Researcher: The target is a DUF4174 domain-containing protein from Bordetella: MNFSRKILFLLAGWSLCAVAAARSPVIVDTYPPAKGGKAPQYTVDAETRRLDRRQLGMALAAVGKDKNRGVNTPVAVLIDPALSLTDINAVSRVVRQSGMKHVRYFVYQGDRSMVSEFVPSNPDSAFPRSRLESEMMAAPK

The starting design is an 85-residue minibinder: MDEKFNKFKNLYKGFPDVVVKEVENAYKKFKKGKDKEEALSKLINAHYNILDKAVKEGKISDEQAKEIFAEAFKVFRELAKKYLQ

Predicted starting complex, target first:
């Protein structure tokens, strides 16, 4: 079983949510910082060019403005578990701020052949984080 | 409690008892869940939320949280192999 089949299966579930137009989903892949580097890198739709976080935001905003794609294009963000939690939260913020409306996050199970979905927190809340997030995590309804 | 839970518990050695209880409760929910793919995703998210909170409260560093989460992923892989294949 290869990685592409697992991802395509997950994204196919979104077609039942009335994504009637046959839009190619956007795949955002993540890479931990190289040894000695300080920032993770990203790719969009298997392009070879590695982006930084600002460039990723710009690329996703451009997808939202593209008349053949638009903001309703599904986005899957594939998180490498070697990213720090700060980096996971930072990319989540950038993707949420891009204007794309249908974003799901997945984390790799080691060798990139399998993924598990998860929901990253919103790290840039203007509220006292520890209290608000504790209350939300203790009793989500 | 089984071997997998003991592995998780050891990752949180030194955390307050309330946090270790949260880890235990999350594991119990996974064991009880019928849809193991969904249950595993919720288990991963529970550990992420615990560690994210600890970093935001200044209780551990971002590097410590990354190390704990990476070790937890070894256990998540074992659970995936056991229950999802």
């Amino acid at each position: 079983m290869n990685f592409s089949r697992k991802i395509l299966f997950l994204l196919a579930g979104w077609s039942l949510c009335a994504v009637a137009a046959a839009r190619s989903p956007v795949i955002v892949d993540t890479y931990p910082p190289a040894k000695g580097g300080k920032a993770p890198q990203y790719t969009v739709d298997a392009e070879t060019r590695r982006l930084d976080r600002r460039q990723l935001g710009m690329a996703l905003a451009a997808v939202g403005k593209d008349k053949n794609r638009g903001v309703n294009t599904p986005v899957a963000v594939l998180i490498d578990p070697a990213l720090s939690l700060t980096d996971i939260n930072a990319v989540s913020r950038v993707v949420r701020q891009s204007g794309m409306k249908h974003v799901r996050y997945f984390v790799y199970q080691g060798d990139r052949s399998m993924v598990s979905e998860f929901v990253p927190s919103n790290p840039d809340s203007a509220f006292p984080r520890s209290r608000l997030e504790s209350e939300m995590m203790a009793a989500p309804k | 409690m089984d071997e997998k839970f003991n592995k998780f518990k050891n990752l949180y050695k030194g955390f307050p008892d309330v946090v270790v209880k949260e880890v235990e409760n999350a594991y119990k929910k996974f064991k009880k869940g019928k849809d193991k793919e969904e249950a595993l995703s919720k288990l991963i998210n529970a550990h992420y939320n615990i560690l994210d909170k600890a970093v935001k409260e200044g209780k551990i560093s971002d590097e410590q949280a990354k190390e704990i989460f990476a070790e937890a992923f070894k256990v998540f892989r074992e659970l995936a192999k056991k229950y999802l294949q």

How does it sit?

Modeller: Its third helix follows target residues E117 to S121, with binder Y48 lying against target L85, F118 and P120. Its fourth helix meets target P81, S84 to T86, V107 and Q109. All structures and outcomes here are computed predictions, not laboratory measurements.

Researcher: Do the binder changes L to M at position 40 and S to Q at position 41 tend to improve or spoil binding?

Modeller: L40 grazes target Q109 and S116, and S41 hydrogen-bonds to the target's E117 backbone. They tend to spoil predicted binding. The mutant has no reliable placement; glutamine may be too long for serine's bond.

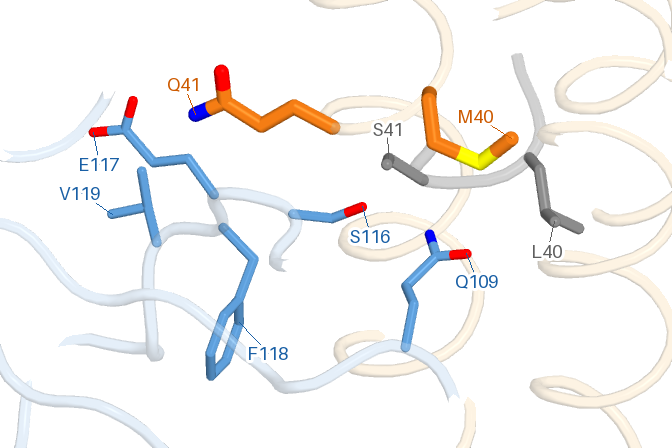
S to Q at position 41 and L to M at position 40 near target Q109, S116 and E117, with old side chains gray, new ones orange and target residues blue. Here and below, any dashes link polar atoms that lie close in one sampled model; a bond that most other predictions lack is treated as absent in the text.

Researcher: Is binding worse or better with Y to N at position 48 and F to I at position 73?

Modeller: Besides its nonpolar contacts, Y48 hydrogen-bonds to target N89 and S121. F73 rests against target P81, V107 and Q109. Predicted binding is far worse, with no trustworthy pose. Removing both rings probably leaves nonpolar surface uncovered.

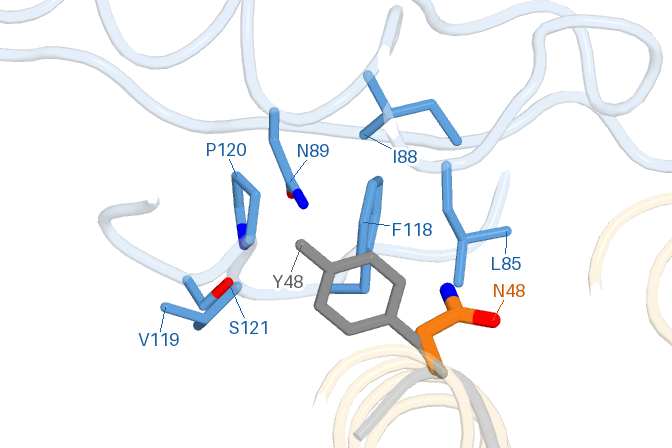
Y to N at position 48, overlaid on the earlier pose, near target L85, N89, F118 and S121.

Researcher: Stronger or weaker with S to N at position 41, N to I at position 45 and K to Q at position 53?

Modeller: S41 bonds to the target's E117 backbone and N45 to its V119 backbone, while K53 has no steady partner. Much weaker, as modelled, and the pose is uncertain. Isoleucine's side chain cannot hydrogen-bond, which may contribute.

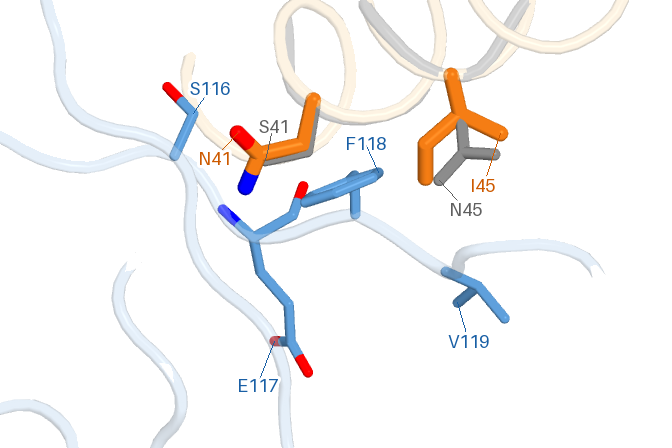
N to I at position 45 and S to N at position 41, overlaid on the earlier pose, beside target S116 to V119.

Researcher: Are N to S at position 49, L to R at position 51 and K to G at position 66 likely to strengthen binding?

Modeller: N49 makes no lasting contact, L51 brushes target L85, and K66 lies against target S84. No, they are predicted to weaken it greatly. No dependable pose emerges. Glycine may loosen the helix, and arginine may put charge somewhere nonpolar.

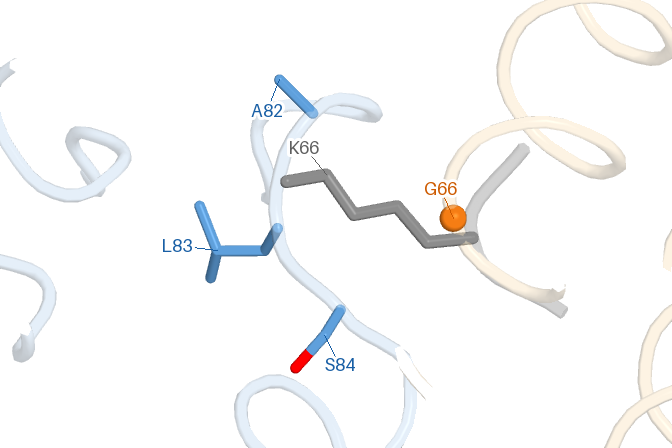
K to G at position 66, overlaid on the earlier pose, beside target A82, L83 and S84.

Researcher: Suppose I claim that Y to F at position 48 with D to L at position 62 beats the best design so far. Do you agree?

Modeller: Y48 hydrogen-bonds to target N89 and S121, and D62 to target S84 and T86. I disagree; it is predicted to bind far worse. Its placement is unresolved, plausibly because neither new side chain can make those bonds.

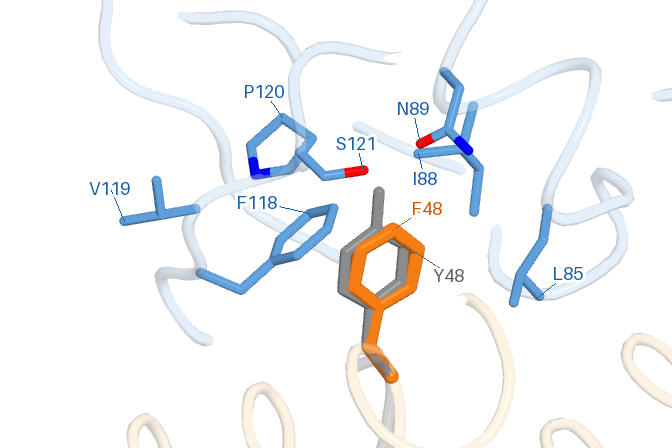
Y to F at position 48, overlaid on the earlier pose, near target N89, F118 and S121.

Researcher: Gain, loss or no change from L to I at position 51 and F to M at position 73?

Modeller: L51 skims target L85, and F73 covers target P81, V107 and Q109. A large predicted loss. With no reliable pose, contacts cannot explain why such mild changes cost so much.

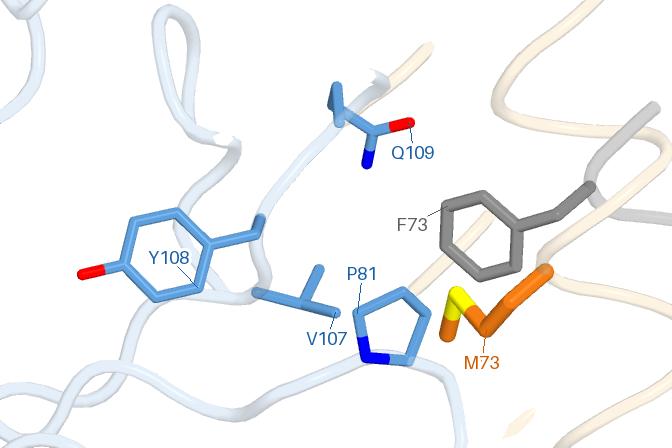
F to M at position 73 near target P81, V107 and Q109.

Researcher: Would I to F at position 44 and E to G at position 57 improve or spoil binding?

Modeller: I44 lightly touches target V107, Q109 and S116, while E57 has no regular partner. They are expected to spoil it. The pose is uncertain; the ring may crowd the interface, or glycine may destabilize the helix.

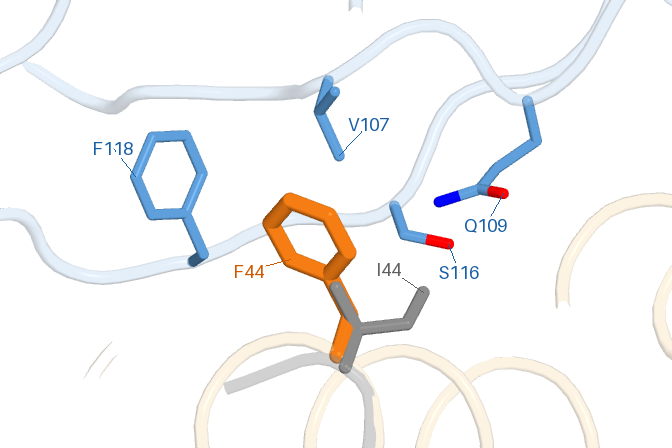
I to F at position 44 near target V107, Q109, S116 and F118.

Researcher: Worse or better with F to W at position 76 and R to Q at position 77?

Modeller: Both original residues graze target Q109, and R77 also grazes target G110. Worse, by prediction. The mutant cannot be placed reliably, so the cause is unclear.

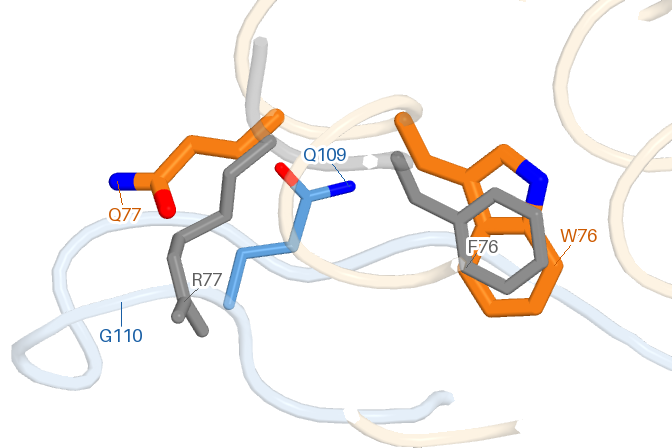
R to Q at position 77 and F to W at position 76 beside target Q109 and G110.

Researcher: Which word fits N to L at position 49 with F to I at position 69, stronger or weaker?

Modeller: N49 has no steady contact, and F69 leans on target L85. Weaker, by a wide computed margin. No clear pose results; isoleucine may lack the ring's reach toward that leucine.

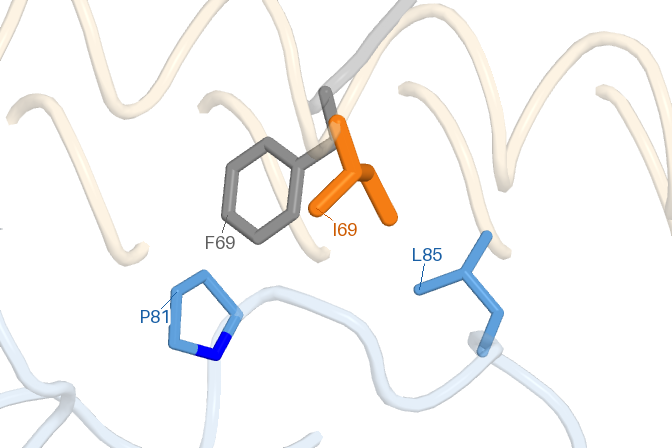
F to I at position 69 near target P81 and L85.

Researcher: Is Y to F at position 48 with R to K at position 77 likely to strengthen binding?

Modeller: Y48 bonds to target N89 and S121, and R77 brushes target Q109 and G110. No, predicted binding is much weaker, without a settled pose. Every mutant lacking the tyrosine hydroxyl fares badly, suggesting that it matters, though none isolates it.

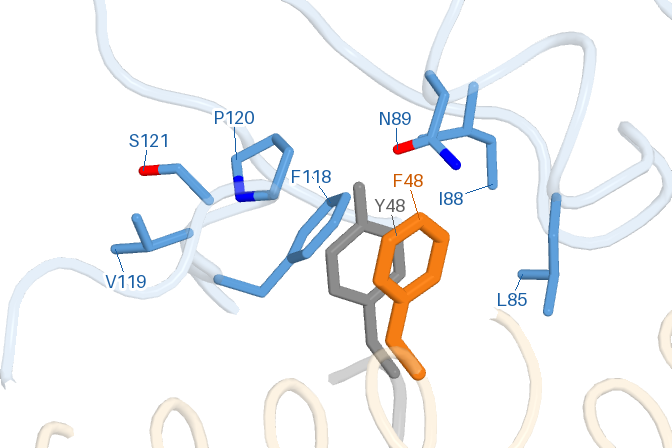
Y to F at position 48 among target L85, N89, P120 and S121.

Researcher: Agree or disagree: I to V at position 44 with N to D at position 49 makes a better binder?

Modeller: I44 only skims target V107, Q109 and S116, and N49 has no firm partner. I agree, it is predicted to bind better, and it becomes the best design so far. V44 settles against target S116, while D49 makes no steady contact. Binder F69 gains target P81 and I88, although binder N45 loses its packing against target V119. The smaller valine may let the helices seat more closely.

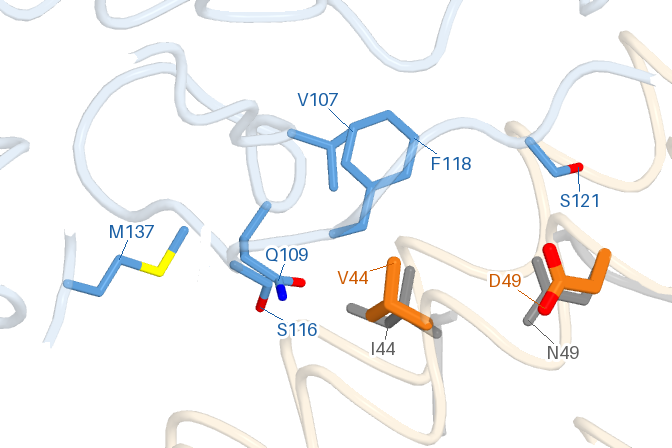
I to V at position 44 and N to D at position 49, with target V107, S116, F118 and S121.

Researcher: On that design, gain, loss or no change from V to L at position 55 and Q to K at position 85?

Modeller: V55 grazes target L85, and the binder's own Q85 has no lasting contact. A predicted gain, so both carry forward. L55 lightly touches target L85 and T86, binder K85 stays unengaged, and binder A65 loses contact with target L85. Leucine's reach might help, but these contacts explain little.

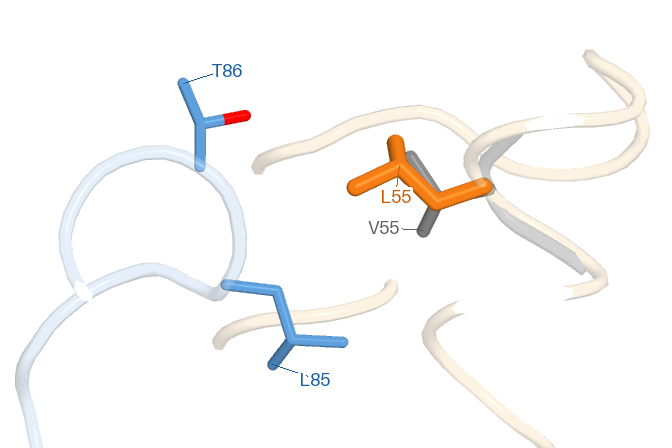
V to L at position 55 beside target L85 and T86.

Researcher: Do K to Q at position 56, K to H at position 66 and F to I at position 73 tend to improve or spoil binding?

Modeller: K56 hydrogen-bonds to target S121, K66 meets target S84, and F73 covers target P81, V107 and Q109. They spoil predicted binding badly. Q56 merely brushes target N89, and H66 meets target A82 and S84. I73 loses target V107, and binder F69 loses target P81 and I88, though binder R77 gains target Q109. Thinner coverage of the nonpolar patch is a plausible cause.

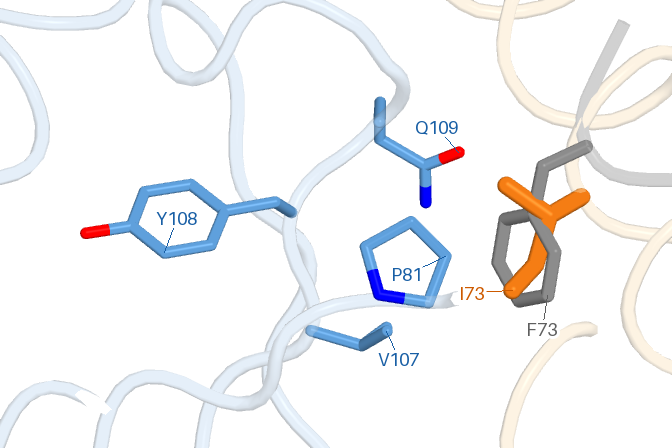
F to I at position 73 near target P81, V107 and Q109.

Researcher: Is binding worse or better with D to N at position 52, F to A at position 73 and F to W at position 76?

Modeller: D52 hydrogen-bonds to target N89 and S121, F73 covers target P81, V107 and Q109, and F76 grazes that Q109. Better, as modelled, making this the best design so far. N52 keeps those bonds. A73 touches target P81 and forms a backbone-to-backbone hydrogen bond with target G110, while W76 takes over target V107. Binder V44, N45 and K66 gain packing against target F118, V119 and A82, respectively; binder K56 loses its bond to target S121, and binder L84 leaves target M114.

Alanine may let the backbone approach while tryptophan replaces the missing ring. Such cooperation would fit the earlier losses, where position 73 or 76 changes without the other.

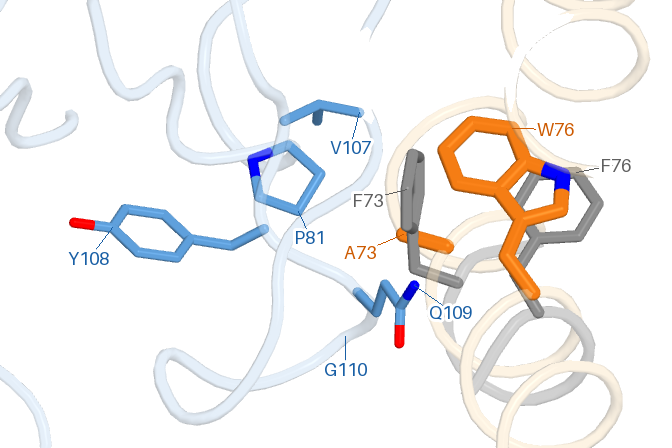
F to A at position 73 and F to W at position 76 near target P81, V107 and G110.

Researcher: Stronger or weaker with R to I at position 77 and A to N at position 80?

Modeller: R77 now lies against target Q109 and M114, and A80 skims that Q109. Much weaker, in the prediction. I77 meets target Q109 and G110, while N80 grazes target Q109, M114 and S116. Binder A73 loses its bond to target G110, perhaps because branched isoleucine obstructs that loop.

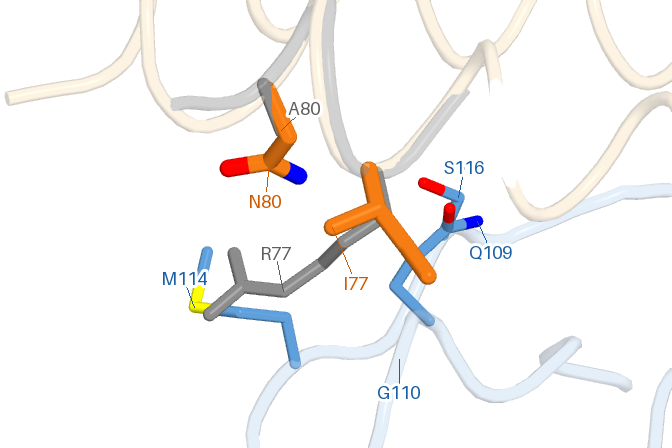
R to I at position 77 and A to N at position 80, with the old binder overlaid on the new pose, near target Q109, G110, M114 and S116.

Researcher: Are K to R at position 29 and E to K at position 38 likely to strengthen binding?

Modeller: Neither original residue steadily touches the target. No, predicted binding is about equal, so neither change is kept. The replacements are also unengaged, which probably explains it. However, binder A73, W76 and R77 lose their respective links to target G110, V107 and M114, so those links alone may not decide an outcome.

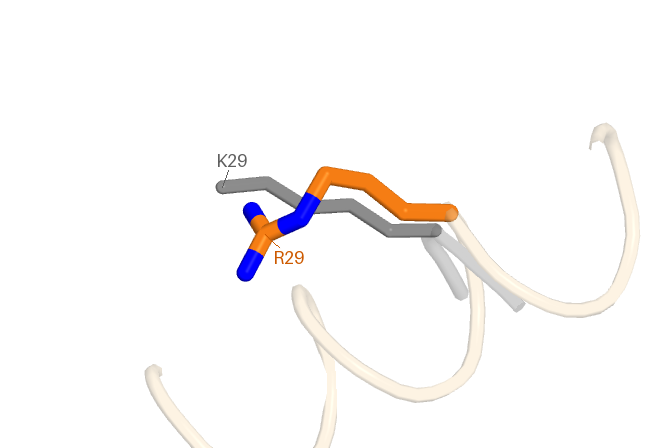
K to R at position 29, with no target residue close enough to draw.

Researcher: Which design is best overall?

Modeller: The one carrying V44, D49, N52, L55, A73, W76 and K85, which has a confidently modelled interface and is predicted to bind far better than the start: MDEKFNKFKNLYKGFPDVVVKEVENAYKKFKKGKDKEEALSKLVNAHYDILNKALKEGKISDEQAKEIFAEAAKVWRELAKKYLK

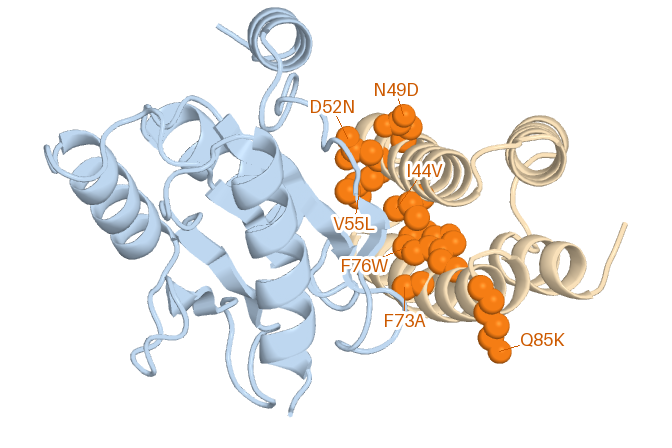
The whole final complex, with the target pale blue, the binder pale orange and side chains that differ from the start as orange spheres.

Researcher: What does this target want from a binder?

Modeller: The predictions favor an aromatic center bordered by hydrogen bonds. Binder Y48 covers target L85, F118 and P120 while bonding to target N89 and S121, and binder F69 covers target P81, L85, I88 and V107. Short polar side chains suit the border: S41 and N45 for the target's backbone, N52 for its N89 and S121, and D62 for its S84 and T86.

They also favor compact V44, small A73 paired with bulky W76, and long K66 and R77 against the target's loops. They disfavor removing polar anchors, putting glycine in helices, enlarging position 44, or shrinking position 73 without another ring to cover target V107. Since every mutant combines changes, each individual preference remains an inference.